# Reading an antibody interface on a four-helix bundle

The starting design is an antibody Fv modelled against a four-helix bundle protein from Bacteroidota.

Target: MEKRYDLEERLVQFAGESIKFCNSLGNTFAENHLKGQLIRSACGACLNYGEAQGAESKKDFAHKNGIVLKELKESRSTLKILAYSEFGDVKLRDVLLCETEELCAIFGRIITSARKNLGQ

Starting design: VH: QVQLVQSGAEVKKPGSSVKVSCKASGGTFSNYGISWVRQAPGQGLEYLGWISGVSGFVKYNEKFKGRVTITADKSTSTAYMELSSLRSEDTAVYYCARHYLAPFYAEISRWYWGQGTMVTVSS VL: DVVMTQSPLSLPVTLGQPASISCRSSQSLDEYYGKYFFYWFQQRPGQSPRRLIYKVSNRDSGVPDRFSGSGSGTDFTLKISRVEAEDVGVYYCMQFLPGSSTFGQGTKLEIK

Structure prediction before any mutation:
């Protein structure tokens, strides 16, 4: 499997399962807010990664992947808040939390490598 | 082709600890998890826990929480499972298995198993 | 915690005849991408386990087409349309999720 291809599909899966998880949330103000936040950041990570693959320079690539990492960290924080508040399906929430830790680590390495190639 | 090679058999006394290693070769550590499973003589398979080869994130079977520690060394592509406060019922073959980590990924996830490590706990 | 209960625990079968193994979960399993993360493993005598079926019904590479899996919710089945001598061993169902993976207790398939 190609590393780049697998990562895009993995982000699509993360976004899709985050949306499914949000279907397990109730309709309290807090739950609706967190639902909106999670969907935005999870989808944002996936879409920005797609744009990063079309980057026209090493600097643009590093910047666009920095946006992906930002979105993943927001997703992770939102999921941690949902966990602390005991909202949503416990099993799927736990799976998503594990996945965000993985994705954050992956993109941290991508950005570190990209910045070294820029001489920063 | 990936091969998982585990450390050799161990004989331990009750109350001690054992640390089993699992080295992956012929493949990448990235994007994969390492699971640990045991099998007491004549018994079925029992899941212990799992570690990410990428992030180092660990999840344990609650039954073993506090007694099992799973770690990995990415530079050597080696995972470790340590079980403390050993009891006679911990006598088992301990397996490691490498598998694709992302449960959301639609692609086929191939599992590769180590040969197993016999741990015998006796006085 | 989810408990996976297999039936039967011992399955003697005549060569060439079909075999069927049931696995029931104590709770309805969650779907991901329209599929359950539900697996079947085979362990031949003296060997490490081997995955046969992933996500309920997908055969792993090199698994003969006489093996098939099905099910949903709490009830899952592994079928062997025509048992061969090489099929002797213990079969395990499993739900695989980070933090909540569990095996069934196993079904020993033997030739009569």
């Amino acid at each position: 499997m190609e590393k780049r291809y697998d990562l895009e599909e993995r982000l699509v899966q993360f976004a899709g399962e985050s949306i499914k998880f949000c279907n397990s949330l109730g309709n309290t103000f807090a739950e609706n807010h967190l639902k909106g936040q999670l969907i935005r950041s999870a989808c944002g990570a996936c879409l920005n990664y797609g744009e990063a693959q079309g980057a026209e320079s090493k600097k643009d690539f590093a910047h666009k992947n920095g946006i992906v990492l930002k979105e993943l960290k927001e997703s992770r924080s939102t999921l941690k808040i949902l966990a602390y508040s005991e909202f949503g399906d416990v099993k799927l929430r736990d799976v998503l939390l594990c996945e965000t830790e993985e994705l954050c680590a992956i993109f941290g390495r991508i950005i570190t490598s990209a910045r070294k190639n820029l001489g920063q | 082709q990936v091969q998982l090679v585990q450390s050799g058999a161990e004989v331990k006394k009750p109350g001690s600890s054992v640390k089993v290693s699992c080295k992956a070769s012929g493949g990448t550590f990235s994007n994969y998890g390492i699971s640990w499973v045991r099998q007491a003589p004549g018994q079925g398979l029992e899941y212990l826990g799992w570690i990410s080869g990428v992030s180092g994130f660990v999840k344990y079977n609650e039954k073993f929480k506090g007694r099992v520690t799973i770690t990995a060394d990415k530079s050597t592509s080696t995972a470790y499972m340590e079980l403390s406060s050993l009891r006679s019922e911990d006598t088992a073959v301990y397996y490691c298995a490498r598998h694709y980590l992302a449960p959301f990924y639609a692609e086929i996830s191939r599992w590769y198993w180590g040969q197993g490590t016999m741990v015998t706990v006796s006085s | 915690d989810v408990v996976m209960t297999q039936s039967p625990l011992s399955l003697p079968v005549t060569l060439g005849q079909p075999a069927s193994i049931s696995c029931r979960s104590s709770q309805s399993l969650d779907e991901y991408y329209g599929k359950y993360f539900f697996y079947w493993f085979q362990q031949r005598p003296g060997q490490s386990p081997r995955r046969l079926i992933y996500k309920v019904s997908n055969r792993d590479s090199g698994v003969p087409d006489r093996f098939s899996g099905s099910g949903s919710g709490t009830d899952f089945t592994l079928k062997i349309s025509r048992v061969e001598a090489e099929d002797v061993g213990v079969y395990y169902c499993m739900q695989f999720l980070p933090g909540s993976s569990t095996f069934g207790q196993g079904t020993k398939l033997e030739i009569k």

Numbering runs sequentially along each chain. Heavy-chain CDR-H2 lies against target C98, E101, E102 and A105, while CDR-H3 reaches across target R10, Q13, E17, V95 and E99. The light chain adds contacts around target K20 and L92. Every structure and binding outcome here comes from computation rather than experiment. Each mutant is compared with the reference, the best design so far.

## 1. Heavy-chain N31T, F104R and Y105A

In silico, these edits should lower affinity. In the reference, heavy-chain F104 rests on target Q13, E17, V95 and E99, and heavy-chain Y105 hydrogen-bonds to target E9. Losing both rings plausibly costs packing, but the mutant cannot be placed reliably.

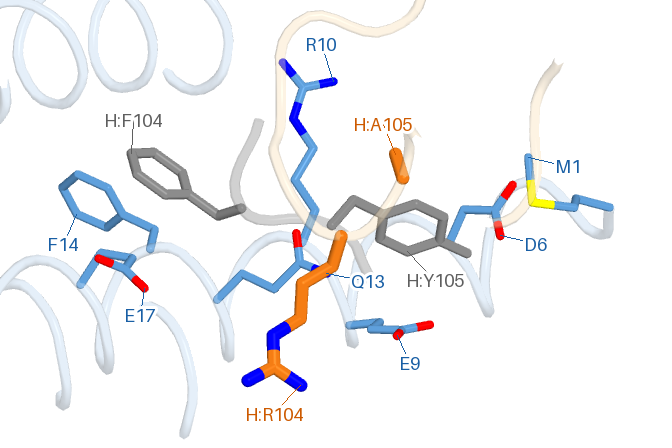
Heavy-chain F104R and Y105A overlaid on the earlier pose, with old side chains gray, new ones orange, and target residues including E9, Q13 and E17 blue. Only one of the repeated predictions is pictured each time, with dashes for its possible hydrogen bonds; only those that persist from model to model count as bonds in the text.

## 2. Heavy-chain A106H with light-chain Q27W and Y32W

This mutant is predicted to associate about as readily as the reference. Light-chain W32 covers target E17 and L92 as tyrosine does, and light-chain W27 settles against target K91. A lost backbone hydrogen bond to target K20 may offset the added contact. The reference stays.

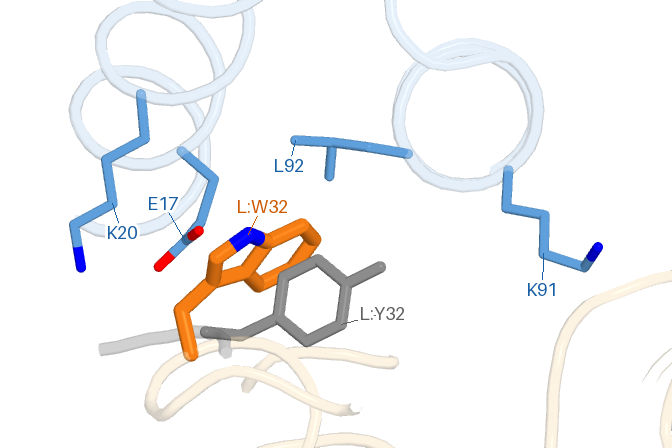
Light-chain Y32W beside target E17, K20, K91 and L92.

## 3. Heavy-chain G33S

The binder bearing G33S outperforms the reference in the model and replaces it. Neither residue at this CDR-H1 position holds a steady target contact. Light-chain F37 gains packing against target V95 while several heavy-chain contacts disappear, so any benefit seems indirect.

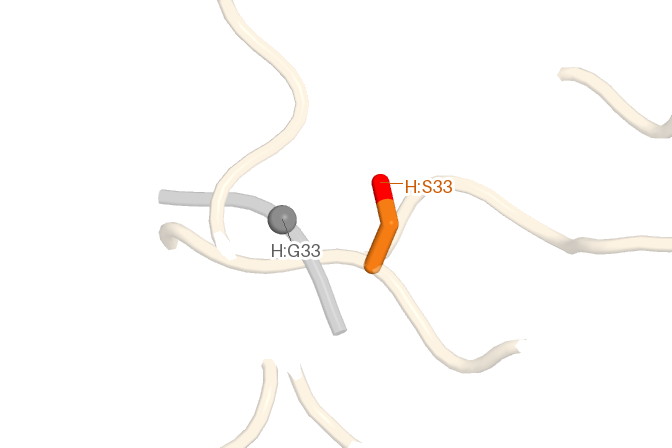
Heavy-chain G33S, with no target residue near enough to draw.

## 4. Heavy-chain N31D

N31D is predicted to give about as effective a binder as the reference, and is not kept. In CDR-H1, the reference's hydrogen bond to target R109 becomes a salt bridge. The charges match, but lost CDR-H3 packing may cancel the gain.

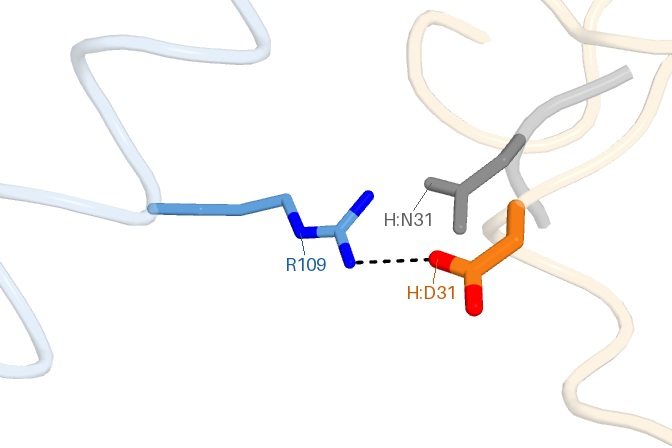
Heavy-chain N31D beside target R109.

## 5. Heavy-chain N31D and F57T

In silico, this pair should raise affinity, and it becomes the reference. The salt bridge to target R109 forms again, while in CDR-H2 a ring resting on target C98 gives way to a threonine that only grazes it. Since N31D alone changes little, F57T appears to make the difference, though the contacts do not show why.

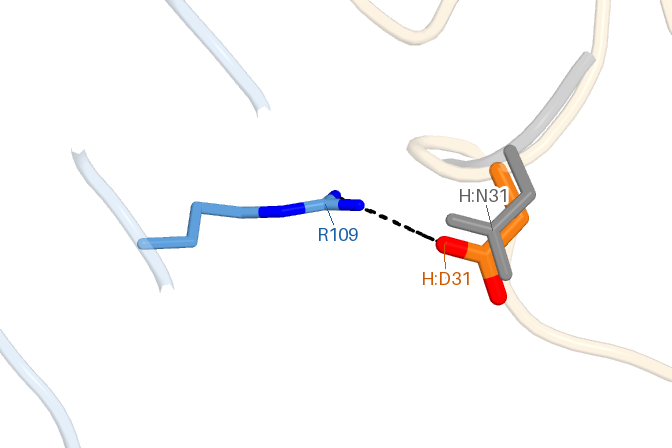
Heavy-chain N31D with target R109.

## 6. Heavy-chain P103R with light-chain Y33R

This mutant is expected to associate far less readily, and is dropped. Light-chain Y33 lies against target E17, L92 and V95. Arginine gives up that packing and brings a positive charge near target K20. These costs may outweigh the contact that heavy-chain R103 makes with target V95.

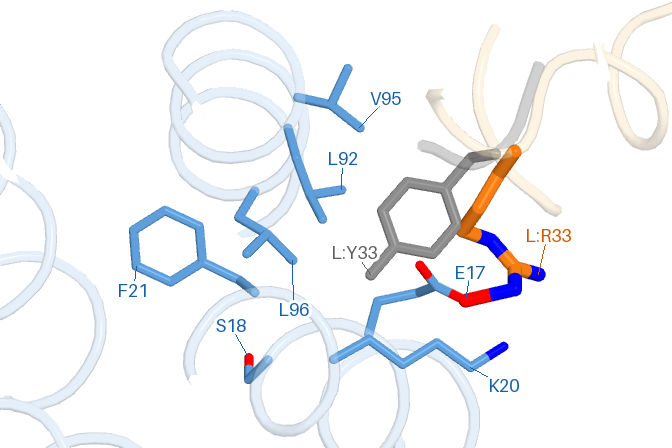
Light-chain Y33R among target E17, K20, L92 and V95.

## 7. Heavy-chain V54A with light-chain Y32S

The binder bearing these edits underperforms in the model, so the reference stands. Heavy-chain V54 packs against target E102, and light-chain Y32 against target D89 and L92. Their smaller replacements only skim the target, probably burying less surface.

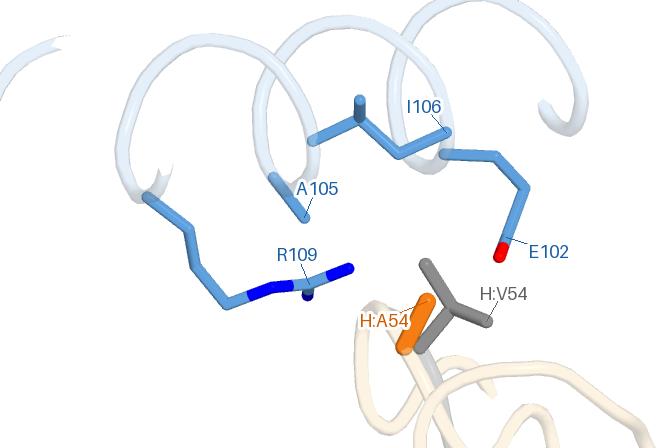
Heavy-chain V54A near target E102, A105, I106 and R109.

## 8. Heavy-chain S52G and L101I with light-chain Y36V

This mutant is a weaker predicted binder and is set aside. Glycine removes the heavy-chain S52 hydroxyl that hydrogen-bonds to target E102, a plausible cost even though heavy-chain I101 now packs against that glutamate. Light-chain position 36 has no steady contact either way.

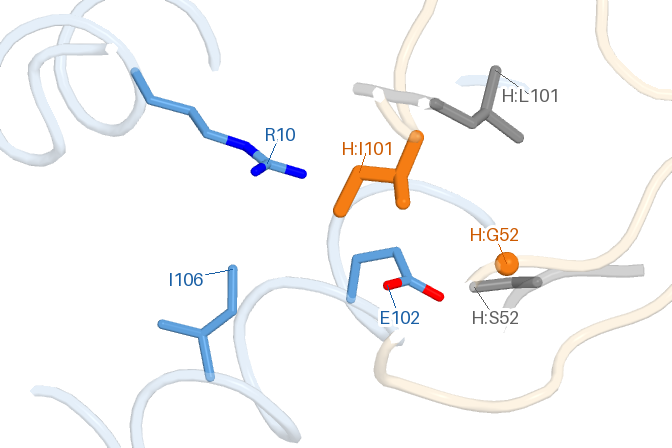
Heavy-chain L101I and S52G near target R10, E102 and I106.

## 9. Heavy-chain A102R and Y105S

In silico, these edits should leave affinity about the same, and the reference stays. Heavy-chain R102 forms salt bridges with target E2 and D6 but sits near the positive target R10. Heavy-chain S105 lacks the tyrosine's packing against target Y5 and R10. The pose shifts and the salt bridge to target R109 breaks, so gains and losses seem to balance.

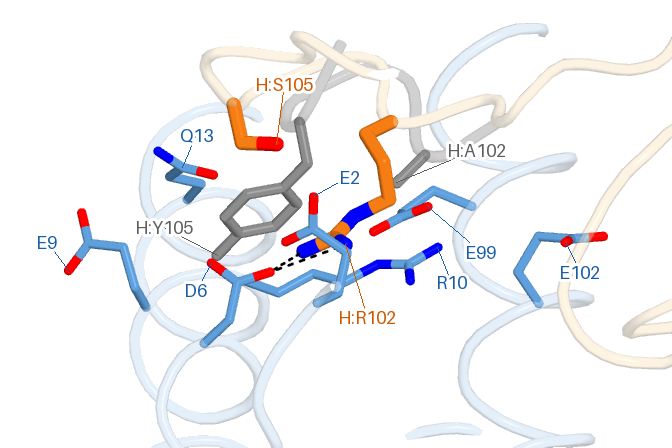
Heavy-chain A102R and Y105S near target E2, D6, R10 and Q13.

## 10. Heavy-chain A102G and P103L with light-chain S100P

This mutant is predicted to associate far less readily, and is discarded. Heavy-chain G102 loses alanine's packing against target R10, although heavy-chain L103 reaches target V95 and C98. Light-chain position 100 loses a faint contact with target K91. Adding glycine and removing proline may leave CDR-H3 too flexible.

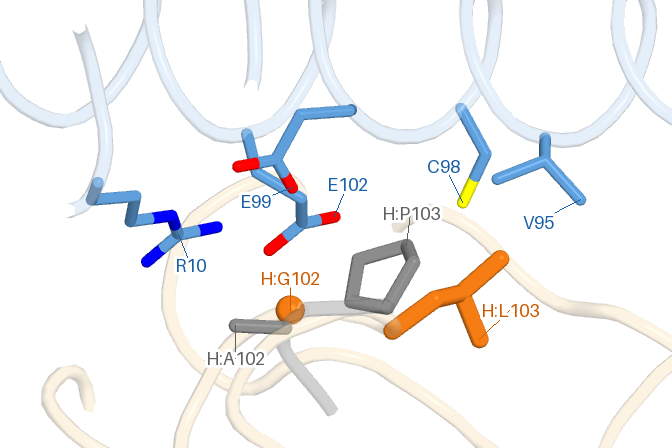
Heavy-chain P103L and A102G near target R10, V95 and C98.

## 11. Heavy-chain S55D, P103Y and F104L

The binder bearing these edits falls far below the reference in the model and is not kept. No reliable pose emerges. Heavy-chain S55 lies against target E101 and E102, which would likely repel aspartate, and the CDR-H3 edits may disturb packing near target Q13, E17 and V95.

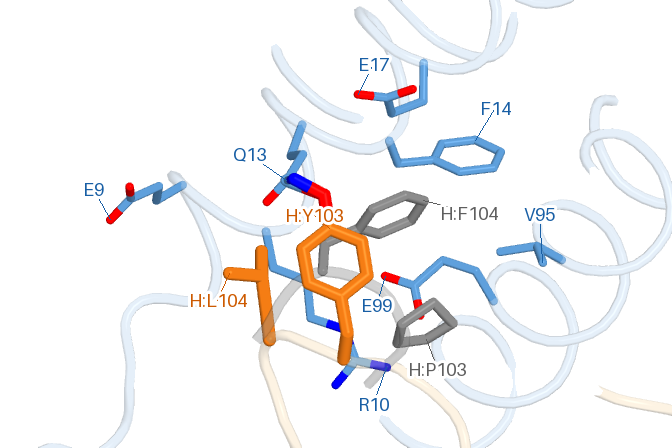
Heavy-chain F104L and P103Y with target Q13, E17, V95 and E99.

## 12. Heavy-chain S52N

S52N gives a far weaker predicted binder, so serine stays. The mutant's placement is uncertain, but serine hydrogen-bonds to target E102, and the larger asparagine may not fit that geometry. Together with mutant 8, this suggests a need for a small side chain with a hydroxyl.

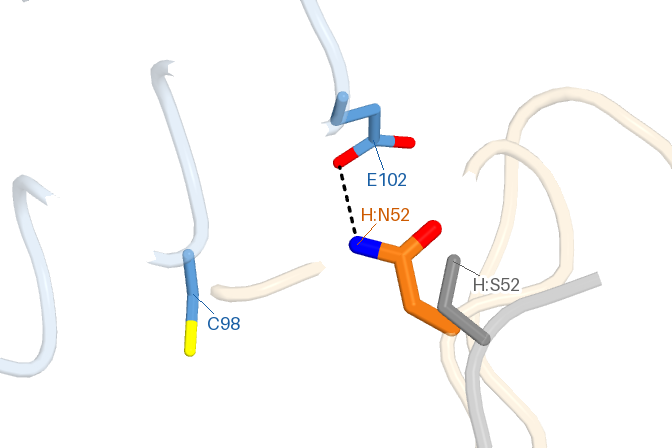
Heavy-chain S52N with target C98 and E102.

## 13. Heavy-chain S33T

In silico, S33T should raise affinity, and it is carried forward. Both residues only brush target E102, but heavy-chain W50 gains packing against target C98, and light-chain L97 against target K91. The extra methyl group may help position neighbouring loops.

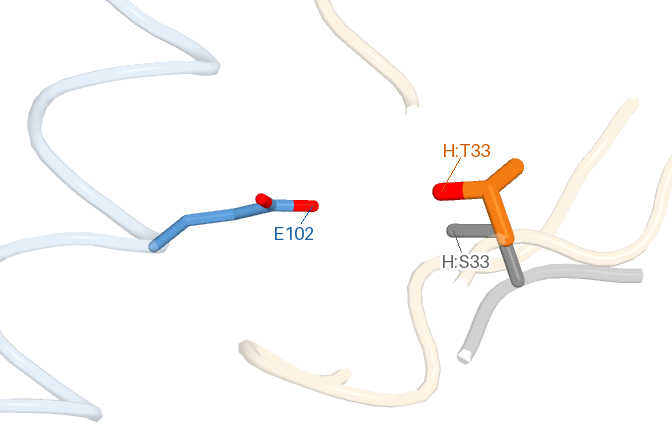
Heavy-chain S33T near target E102.

## 14. Heavy-chain V54S

The V54S mutant is expected to associate far less readily, so valine stays. Valine packs against target E102 and I106, which serine hardly reaches. As with alanine in mutant 7, the likely cost is lost nonpolar bulk.

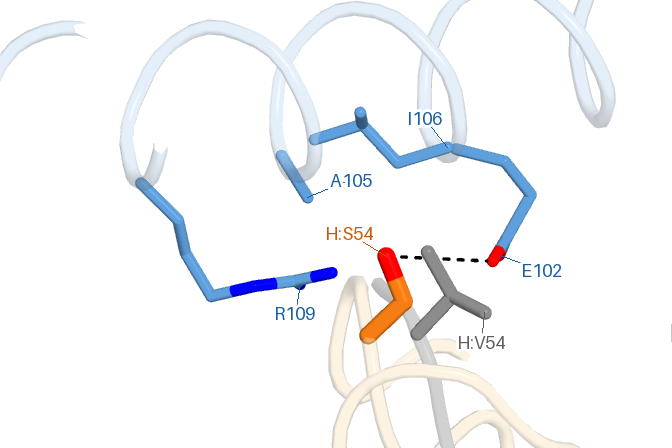
Heavy-chain V54S beside target E102, A105, I106 and R109.

## 15. Heavy-chain W50M with light-chain L29I and Y32E

This mutant is a stronger predicted binder and becomes the reference. Light-chain position 32 trades packing against target D89 for a glancing approach to target K20 and N23, where glutamate may benefit from the lysine's charge. Heavy-chain M50 loses tryptophan's contact with target C98, and light-chain position 29 has no steady contact before or after. The contacts explain little, and no single edit can take the credit.

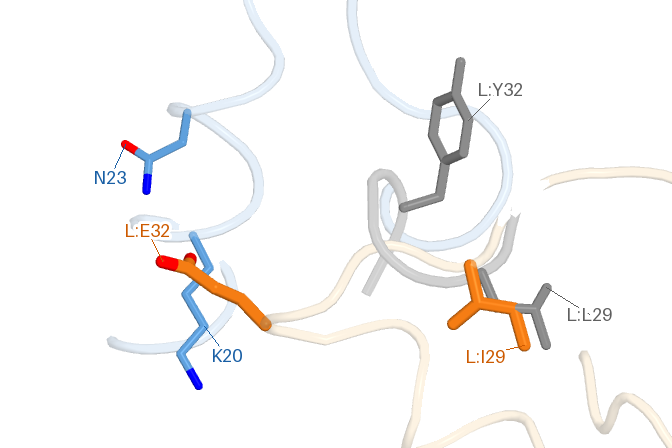
Light-chain Y32E and L29I with target K20 and N23, the old binder overlaid on the new pose.

## What the target wants

Mutant 15 is the best design overall, predicted to bind far better than the start. It carries heavy-chain N31D, G33T, W50M and F57T, plus light-chain L29I and Y32E.

Final design: VH: QVQLVQSGAEVKKPGSSVKVSCKASGGTFSDYTISWVRQAPGQGLEYLGMISGVSGTVKYNEKFKGRVTITADKSTSTAYMELSSLRSEDTAVYYCARHYLAPFYAEISRWYWGQGTMVTVSS VL: DVVMTQSPLSLPVTLGQPASISCRSSQSIDEEYGKYFFYWFQQRPGQSPRRLIYKVSNRDSGVPDRFSGSGSGTDFTLKISRVEAEDVGVYYCMQFLPGSSTFGQGTKLEIK

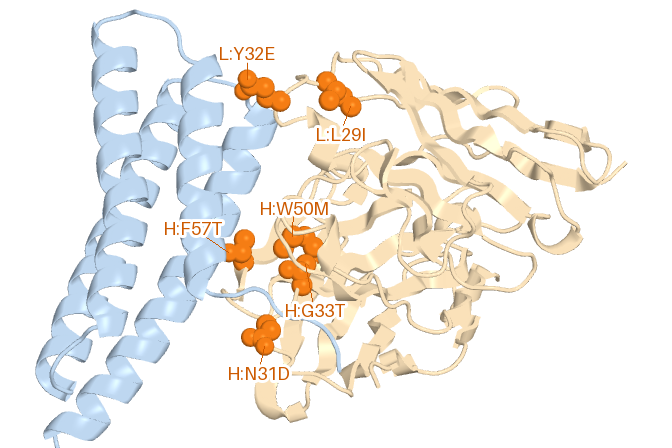
The final complex, with the target pale blue, the binder pale orange, and side chains that differ from the start as orange spheres.

The clearest lessons come from single heavy-chain edits. The predictions favor a small hydrogen-bond donor at S52 facing target E102, a branched nonpolar side chain at V54 against target E102 and I106, and threonine nearby at position 33. Alongside heavy-chain D31, they also prefer threonine to phenylalanine at position 57.

Combined edits give less certain support to heavy-chain P103 and to the rings of heavy-chain F104 and light-chain Y33, which together cover the hydrophobic patch of target L92, V95 and L96. The predictions disfavor shrinking heavy-chain V54 or swapping heavy-chain S52 for asparagine. More tentatively, they argue against loosening CDR-H3, placing an acid beside target E101 and E102, or bringing a positive charge near target K20.